# Nanobody mutations at the surface of an ABC transporter domain

A leucine on one of the target's helices offered a binder both a hydrophobic side chain to pack against and a backbone to hydrogen-bond with. The target was an ABC transporter domain-containing protein from Pseudomonadota, and the binder was a 119-residue nanobody. All structures and binding effects were computed predictions, not measurements.

Target sequence: MALLNFEWLKKGSQKDNEKPLLKIKNLRVRLGTRLVFEDLDLTIYRGDQIKVTGSNGAGKSTLLNAIMGVDPIEHGEIAFNGLDITNHSINERTKLGMSYTMQRKNVFPKLTVEENLQLALGNKGYHLFEQSFPRWSKDIKPEVIVDTLSGGQKQKLAVGMTVCKESLLYLLDEPLAGMSSDAKEDFFNFKRSTVIFIEHK

Starting nanobody: QVQLVESGGGLVQAGGSLRLSCAASGSDDDDDVMGWYRQAPGKQRELVAAINDDVVTIYADSVKGRFTISRDNAKNTVYLQMNSLKPGDTAVYYCNLYPWAGPDDDEYWGQGTQVTVSS

Predicted complex (target, then binder):
């Protein structure tokens, strides 16, 4: 059975009486006949930067999907910012301050770059993206239909649509896939609050 | 299975107004984009307007200021208020739902409703 590895790249400030930002207790998730998690516990504090690794099929994306409410859970509890969100919808979790990219579908391919950023970030969305990732924005023109972008360009757009939105927790599924070394550097230099991100190694 | 039921099309004189409705059923993914596309004879289908679940909107340049898209999340229904209609707005109007989560080909279309604007 493959195992997830959780690496705290940065720990936030934790005081004795500070409450967790995210707490998962006894999480059980099944996909079809496959039991992915039997009894997973995880506690995340504000400011934590966590890298999740493991083999394909170890449950990396399933973890993020369960936290976000994309996939159902069989048993367990998920609490976010002190509130039990176990049965909350994706939209309700987003409104509580979660932002995410998924392994699939992270852009609206029939819309332009600017339209995608406007839908994700509001009327100033392209401007926010340009300010946050000036080298990425030069590579990705606002009038282009997203479906015509390369995989790496789509990934930069998807990450930008997520991380440029102010959130309490960012859930990023392989955010660096298809990026050059310079693009990865820009990702790590961008300041954000609390992050769980998946990497394949 | 998601189903989209469109209504409100018809024949109208130039300068007139129409309101299109599209009710979605069978979807419990509330992180989606709904919108309207149109296709005139001999032309490609083009975006008219789109709206996400947070009521953030986009519009094609050709309809800005004349059309308003809105959404009632409780009814899972999207509306297109079309004012100051021009003969160039004549087309079949299609409702679209694109769920954020799901397979890449998981996109839904209505049957289309005819809008005809006479001079």
């Amino acid at each position: 059975m493959a195992l997830l590895n959780f690496e705290w790249l940065k720990k936030g400030s934790q005081k004795d009486n500070e409450k967790p930002l995210l707490k998962i207790k006894n999480l059980r998730v099944r996909l079809g006949t496959r039991l992915v998690f039997e009894d997973l516990d995880l506690t995340i504090y504000r400011g934590d930067q966590i890298k999740v690794t493991g083999s394909n099929g170890a449950g990396k994306s399933t973890l993020l999907n369960a936290i976000m409410g994309v996939d159902p859970i069989e048993h367990g509890e998920i609490a976010f910012n002190g509130l039990d969100i176990t049965n909350h919808s994706i939209n309700e979790r987003t409104k509580l301050g979660m932002s995410y990219t998924m392994q699939r579908k992270n852009v609206f391919p029939k819309l332009t770059v600017e339209e995608n950023l406007q839908l994700a970030l509001g009327n100033k969305g392209y401007h926010l993206f340009e300010q946050s990732f000036p080298r990425w924005s030069k590579d990705i023109k606002p009038e282009v239909i997203v479906d015509t972008l390369s995989g790496g360009q789509k990934q930069k757009l998807a990450v930008g649509m997520t991380v440029c939105k102010e959130s309490l927790l960012y859930l990023l599924d392989e955010p660096l896939a298809g990026m050059s070394s310079d693009a990865k550097e820009d990702f790590f230099n961008f300041k954000r609050s609390t992050v769980i991100f998946i990497e394949h190694k | 299975q998601v189903q989209l039921v469109e209504s409100g099309g018809g024949l109208v004189q130039a300068g007139g107004s129409l309101r299109l409705s599209c009710a979605a059923s069978g979807s419990d993914d509330d992180d989606d984009v709904m919108g309207w596309y149109r296709q005139a004879p001999g032309k490609q289908r083009e975006l008219v307007a789109a709206i996400n679940d947070d009521v953030v909107t986009i519009y094609a340049d050709s309809v800005k200021g004349r059309f308003t898209i809105s959404r009632d999340n409780a009814k899972n229904t999207v509306y297109l208020q079309m004012n100051s209609l021009k003969p160039g707005d004549t087309a079949v109007y299609y409702c679209n739902l694109y769920p954020w989560a799901g397979p890449d080909d998981d996109e839904y279309w209505g049957q289309g409703t005819q809008v005809t604007v006479s001079s």

Residues were numbered sequentially along each chain, without an antibody numbering scheme. The target's leucine, Leu119, initially met binder Val33 from CDR1 and Asn52, Val56 and Ile58 from CDR2. CDR3 lay along the target loop spanning Lys105 to Lys110. Each design was made from, and compared with, the best one so far, called the incumbent.

## CDR1, CDR2 and the helix at target Asn91

Asp53His, in CDR2, left predicted binding essentially where it was. The aspartate had hydrogen-bonded to target Asn91, whereas histidine found no lasting partner. That bond appeared dispensable, and the starting design remained the incumbent.

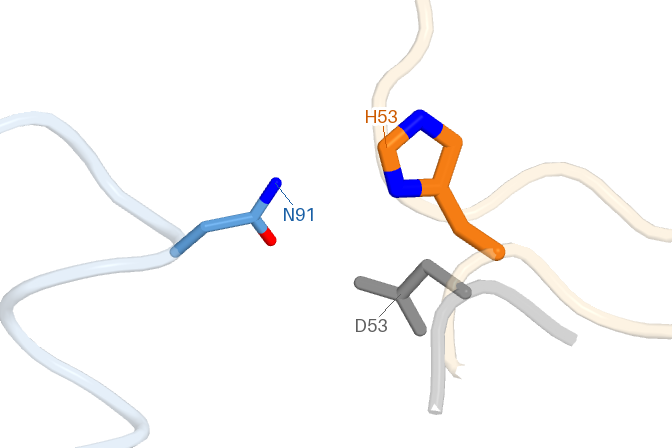
Asp53His beside target Asn91, with the old side chain in gray, the new one in orange and the target in blue. These views use one predicted model apiece and draw its polar contacts as dashes; a bond that most other predictions lack is treated as absent in the text.

The Asp31Glu variant and the incumbent were predicted to bind about equally. Lengthening this CDR1 side chain exchanged a hydrogen bond to target Tyr100 for one to Thr94, plausibly an even trade. The mutation was not kept.

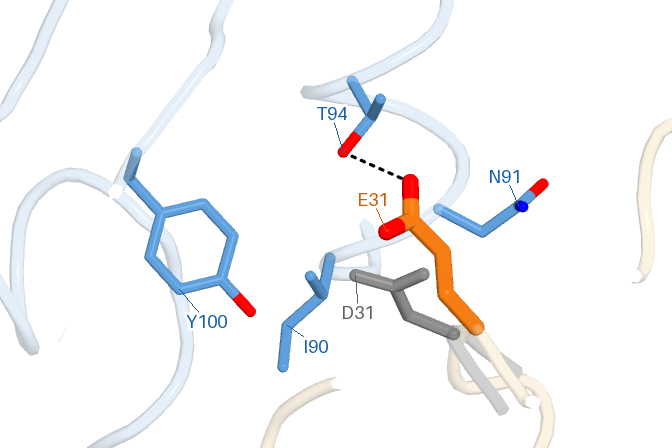
Asp31Glu with target Ile90, Asn91, Thr94 and Tyr100.

For the design combining Asp30Met, Asn52Glu and Asp106Ile, the modelled interface bound far worse. The original residues, one in each CDR, had hydrogen-bonded to target Asn91, Leu119 and Lys105, respectively. The mutant could not be placed reliably on the target, and no single mutation could be blamed. All three were discarded.

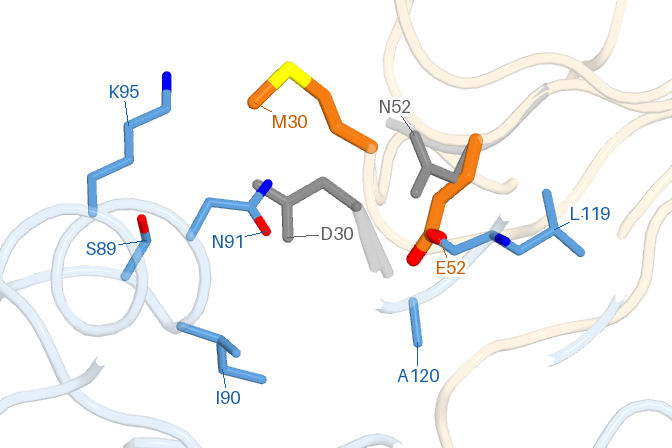
Asp30Met and Asn52Glu with target residues including Asn91 and Leu119.

Asp30Ile had a favorable computed effect on binding and joined the incumbent. The CDR1 aspartate had rested against target Asn91 and hydrogen-bonded to its backbone, while isoleucine made no persistent contact. Elsewhere, binder Asp54 gained a salt bridge to target Lys95, and binder Asp106 lost its backbone hydrogen bond to target Lys105. The benefit may have been indirect, perhaps from removing a charge in a very acidic loop.

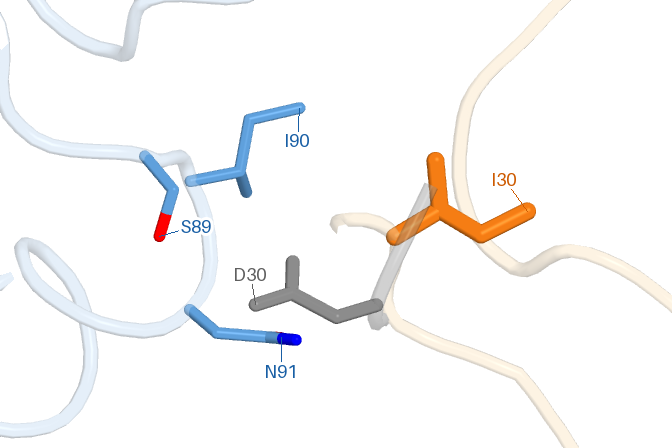
Asp30Ile with target Ser89, Ile90 and Asn91.

## The helix at target Leu119 and the surrounding binder loops

With Val56Asn, predicted engagement of the target intensified, and the mutation was carried forward. The CDR2 valine had only grazed target Gln118, Leu119 and Gly122. Asparagine packed against Leu119 and hydrogen-bonded to its backbone, while binder Asp105 gained a salt bridge to target Arg104. An amide probably suited this spot because backbone groups near a helix end often lack partners.

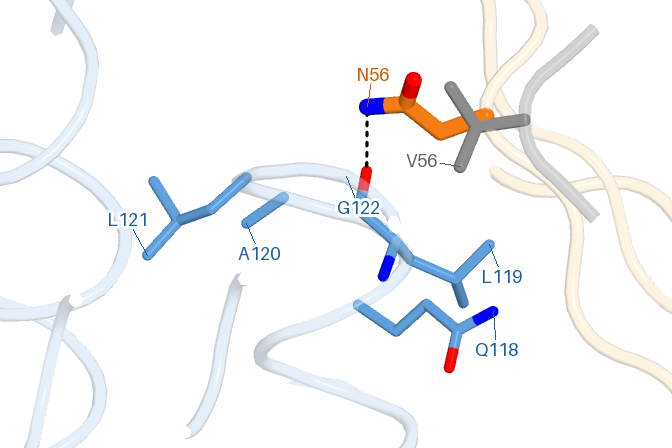
Val56Asn with the target stretch from Gln118 to Gly122.

Ile58Pro was estimated to diminish binding sharply and was rejected. The CDR2 isoleucine had nestled against target Leu111, Glu115, Gln118 and Leu119, but the proline design gave no trustworthy arrangement of the complex. Proline restricts the backbone and lacks an amide hydrogen, so it may have distorted this segment as well as changing its packing.

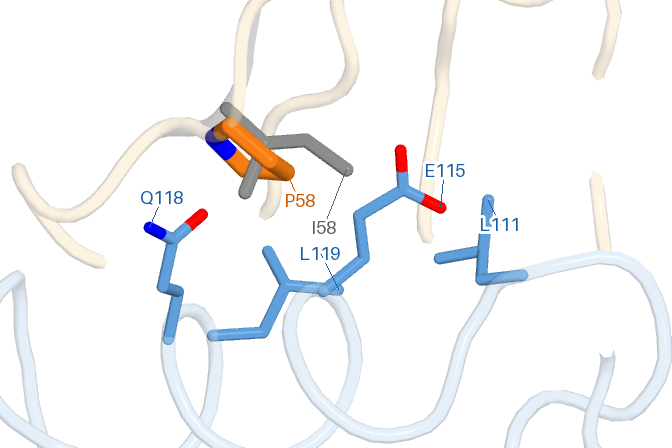
Ile58Pro with target Leu111, Glu115, Gln118 and Leu119.

Together, Val33Leu, Ile58Ser and Pro103Ala pushed predicted binding steeply downward, and none was kept. Binder Leu33 preserved the packing against target Phe108 and Leu119. In CDR3, Ala103 made a backbone hydrogen bond to target Lys105 where proline had no regular partner. Binder Ser58 hydrogen-bonded to target Gln118 but no longer reached Leu111. Binder Thr57, Trp100 and Asp105 also lost their contacts with target Gln118, Met161 and Arg104, respectively. Reduced hydrophobic bulk at position 58 was a plausible cause, although this design did not isolate it.

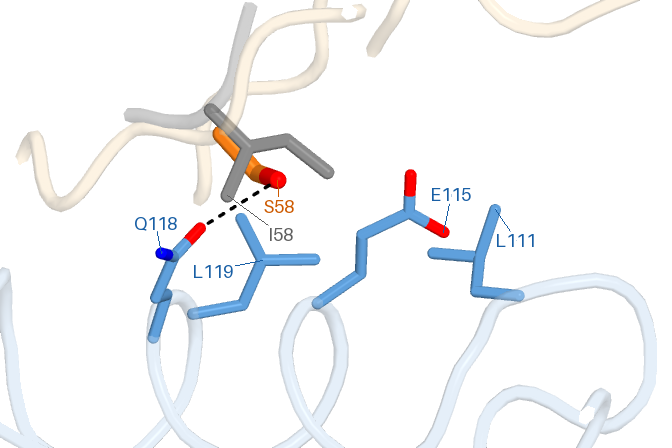
Ile58Ser with target Leu111, Glu115, Gln118 and Leu119.

Set against the incumbent, the Asp28Trp variant was expected to bind about the same. Neither side chain at this CDR1 position engaged the target consistently, so the large ring apparently had nothing to cover. Binder Ile30 picked up packing against target Ile90, while binder Asp105 lost its salt bridge to target Arg104. The incumbent stood.

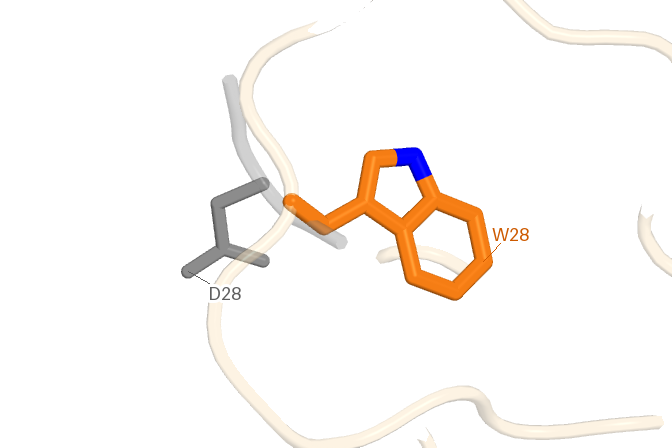
Asp28Trp, with no target residue near enough to be drawn.

For the Ile58His variant, the computed interface bound far worse, and isoleucine stayed. Histidine hydrogen-bonded to target Glu115 and Gln118 and still packed against Glu115 and Leu119, but it lost Leu111. Binder Ala50 came against target Leu119, and the salt bridge from binder Asp105 disappeared. The new hydrogen bonds seemed a poor substitute for aliphatic packing, perhaps because polar groups must shed water to form them.

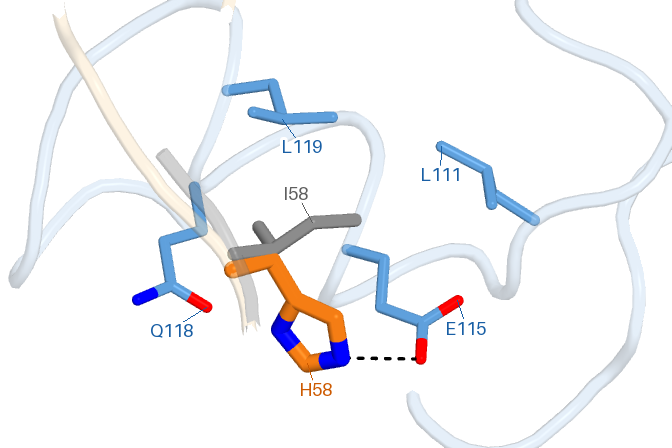
Ile58His with target Leu111, Glu115, Gln118 and Leu119.

The predicted effect of Ile58Lys was strongly unfavorable, and it was dropped. Lysine lay against target Glu115 and Gln118 without forming a salt bridge, and gave up Leu111 and Leu119. Binder Ala50 again reached target Leu119, but framework Leu47 left target Leu111 and binder Asp105 lost its salt bridge. A charge appeared ill suited to this leucine patch, even with a glutamate nearby.

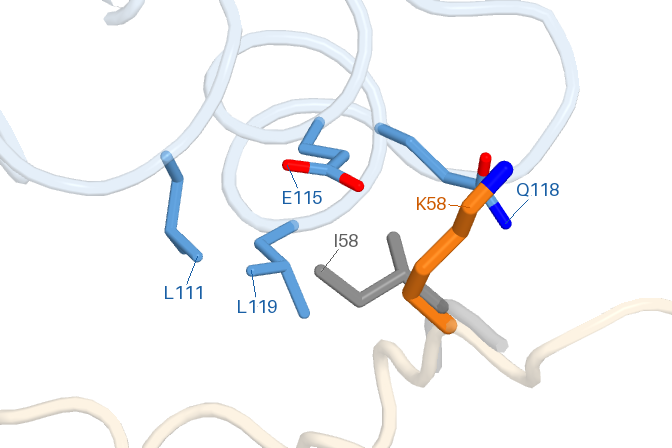
Ile58Lys with target Leu111, Glu115, Gln118 and Leu119.

## CDR3 at the target's Lys105 loop, and CDR2 alongside

The Ala101Asp variant's modelled engagement faded markedly, so alanine was retained. This small CDR3 residue had fitted against target Tyr100 and Met102, whereas aspartate kept only Met102. Binder Leu47 and Asp105 also lost their contacts with target Leu111 and Arg104. A carboxylate was probably costly to place beside these largely nonpolar side chains.

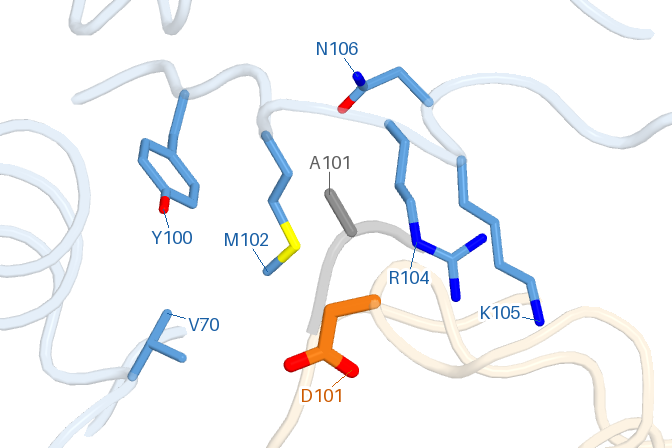
Ala101Asp with target residues including Tyr100, Met102 and Arg104.

Asp53Thr was estimated to make no real difference to binding and was not adopted. Both residues merely brushed target Asn91, and a new backbone hydrogen bond from binder Pro103 to target Arg104 brought no evident benefit. As with histidine, the result suggested that little depended on this CDR2 side chain.

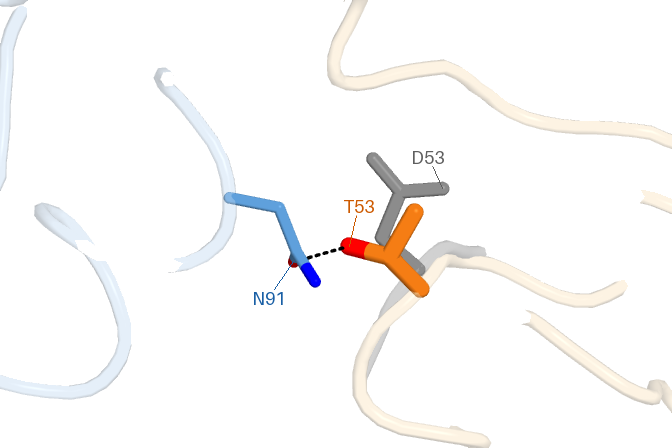
Asp53Thr beside target Asn91.

Pro99Glu pushed predicted binding downward and was set aside. The CDR3 proline's backbone had hydrogen-bonded to target Lys105, but glutamate held no stable contact, and neighboring binder Trp100 lost its packing against target Tyr100. Proline's rigidity may have helped to hold the loop in shape.

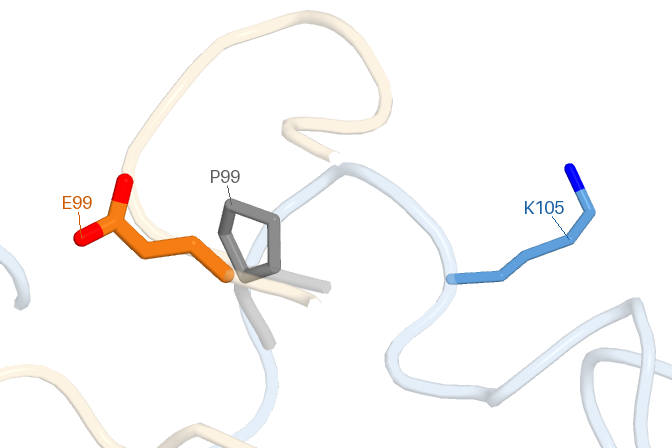
Pro99Glu beside target Lys105.

The design carrying Ile58Leu, Tyr98Asp and Glu107Tyr was predicted to bind tighter than the incumbent and replaced it. Binder Leu58 kept aliphatic packing against target Glu115 and Leu119, though not Leu111 or Gln118. In CDR3, Tyr98 had lain against target Lys105, Phe108 and Pro109; aspartate retained Phe108 and paired its charge with Lys105. Binder position 107 traded a salt bridge with target Lys110 for packing against that lysine.

Elsewhere, binder Ala50 met target Leu119, and binder Asn56 and Trp100 gained hydrogen bonds to the backbones of target Ala120 and Asn106, respectively. Binder Leu47 left target Leu111, and binder Asp54 and Asp105 lost salt bridges to target Lys165 and Arg104. The gain could not be assigned to any one mutation.

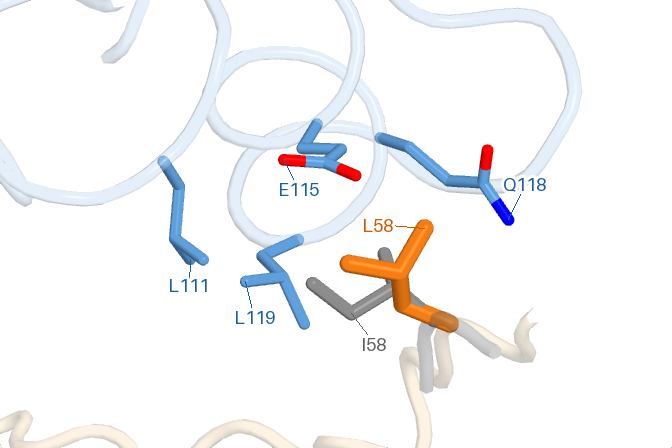
Ile58Leu with target Leu111, Glu115, Gln118 and Leu119.

For the Gly102Gln variant, the modelled interface bound far worse, and glycine stayed. Both residues only skimmed target Arg104 and Lys105, but the mutation cost binder Trp100 its hydrogen bonding to target Asn106, including the link between their backbones. Glycine may have allowed a CDR3 turn that glutamine could not easily adopt.

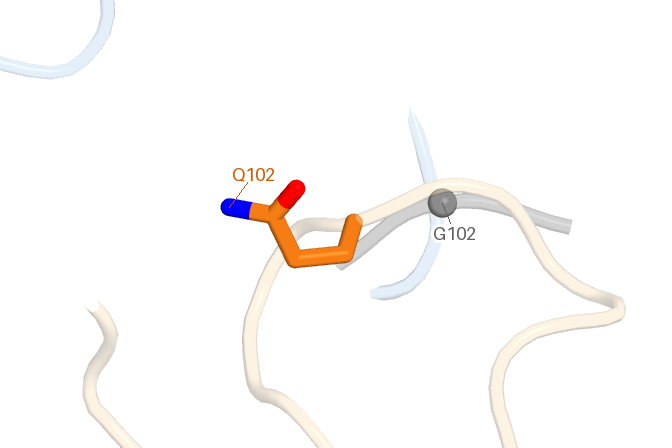
Gly102Gln, with no target residue near enough to be drawn.

Pro99Glu, tried on the updated incumbent, had an unfavorable computed effect and was not kept. This time the backbone hydrogen bond to target Lys105 survived, so the contacts did not explain the decline. A role for proline in shaping the loop would fit both results better than loss of that bond.

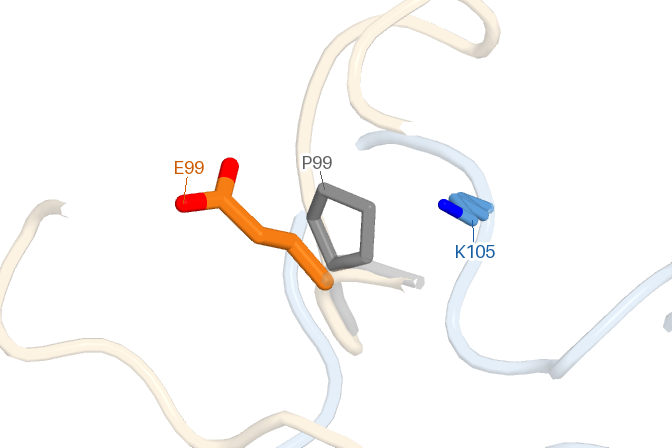
Pro99Glu with target Lys105.

## CDR2 against target Leu119

With Leu58Val, expected engagement remained about steady, and leucine was retained. Valine kept the packing against target Glu115 and Leu119 and added Gln118, while binder Leu47 regained target Leu111. In exchange, binder Ala50 left target Leu119 and binder Asn56 lost its bond to target Ala120. The position seemed to tolerate a smaller side chain of the same branched, aliphatic kind.

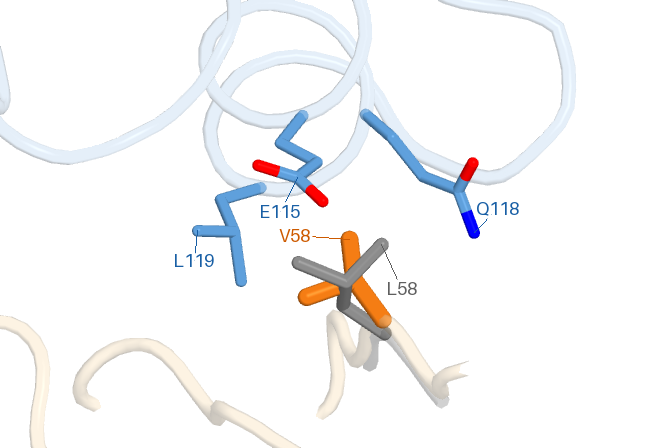
Leu58Val with target Glu115, Gln118 and Leu119.

Asn52Ser was estimated to boost binding and was carried forward. Serine preserved asparagine's hydrogen bond to the backbone of target Leu119 and also packed against that residue. In CDR1, Asp29 gained packing against target Ser89 and Ile90, and Asp31 gained a backbone hydrogen bond to target Tyr100. The shorter side chain may have let both loops settle closer to the target.

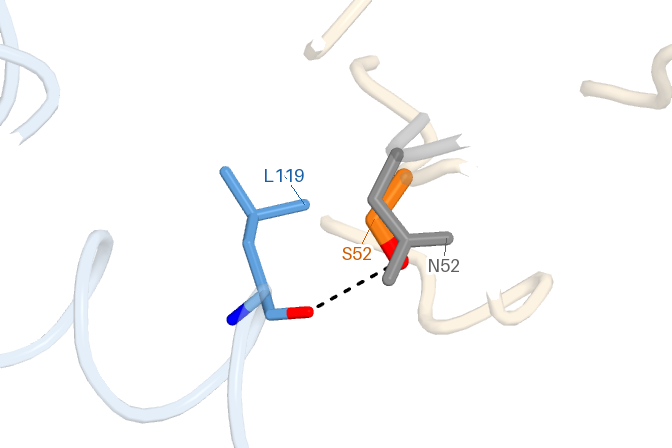
Asn52Ser beside target Leu119.

## The whole interface

The best design carried Asp30Ile, Asn52Ser, Val56Asn, Ile58Leu, Tyr98Asp and Glu107Tyr. It was predicted to bind far better than the starting nanobody, and its interface was modelled with confidence.

Final nanobody: QVQLVESGGGLVQAGGSLRLSCAASGSDDIDDVMGWYRQAPGKQRELVAAISDDVNTLYADSVKGRFTISRDNAKNTVYLQMNSLKPGDTAVYYCNLDPWAGPDDDYYWGQGTQVTVSS

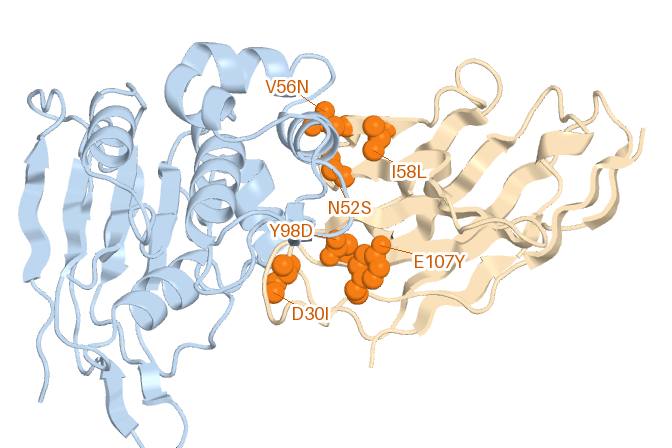
The final complex, with the target in pale blue, the binder in pale orange and side chains that differ from the start as orange spheres.

Around target Leu119, the predictions favored hydrophobic packing combined with hydrogen bonds to the backbone. Binder Val33, Ala50 and Leu58 supplied nonpolar contact, and the compact, polar Ser52 and Asn56 supplied the bonds. Position 58 suited isoleucine, leucine or valine, whereas designs with proline, histidine, lysine or, among other mutations, serine fared far worse.

Along the target's Lys105 loop, the predictions favored a CDR3 that kept Pro99, a small nonpolar Ala101 and Gly102. These surrounded binder Trp100, which was never mutated and packed against target Tyr100, Asn106, Phe108 and Met161. An acidic residue at position 98 facing target Lys105 and an aromatic one at 107 facing target Lys110 were supported only as a set with Leu58.

Toward target Asn91, the predictions preferred isoleucine to aspartate at binder position 30, and they were indifferent to the mutations tried at 28, 31 and 53. They argued chiefly against placing polar or charged groups at position 58, adding a charge at 101, or replacing the proline and glycine near binder Trp100.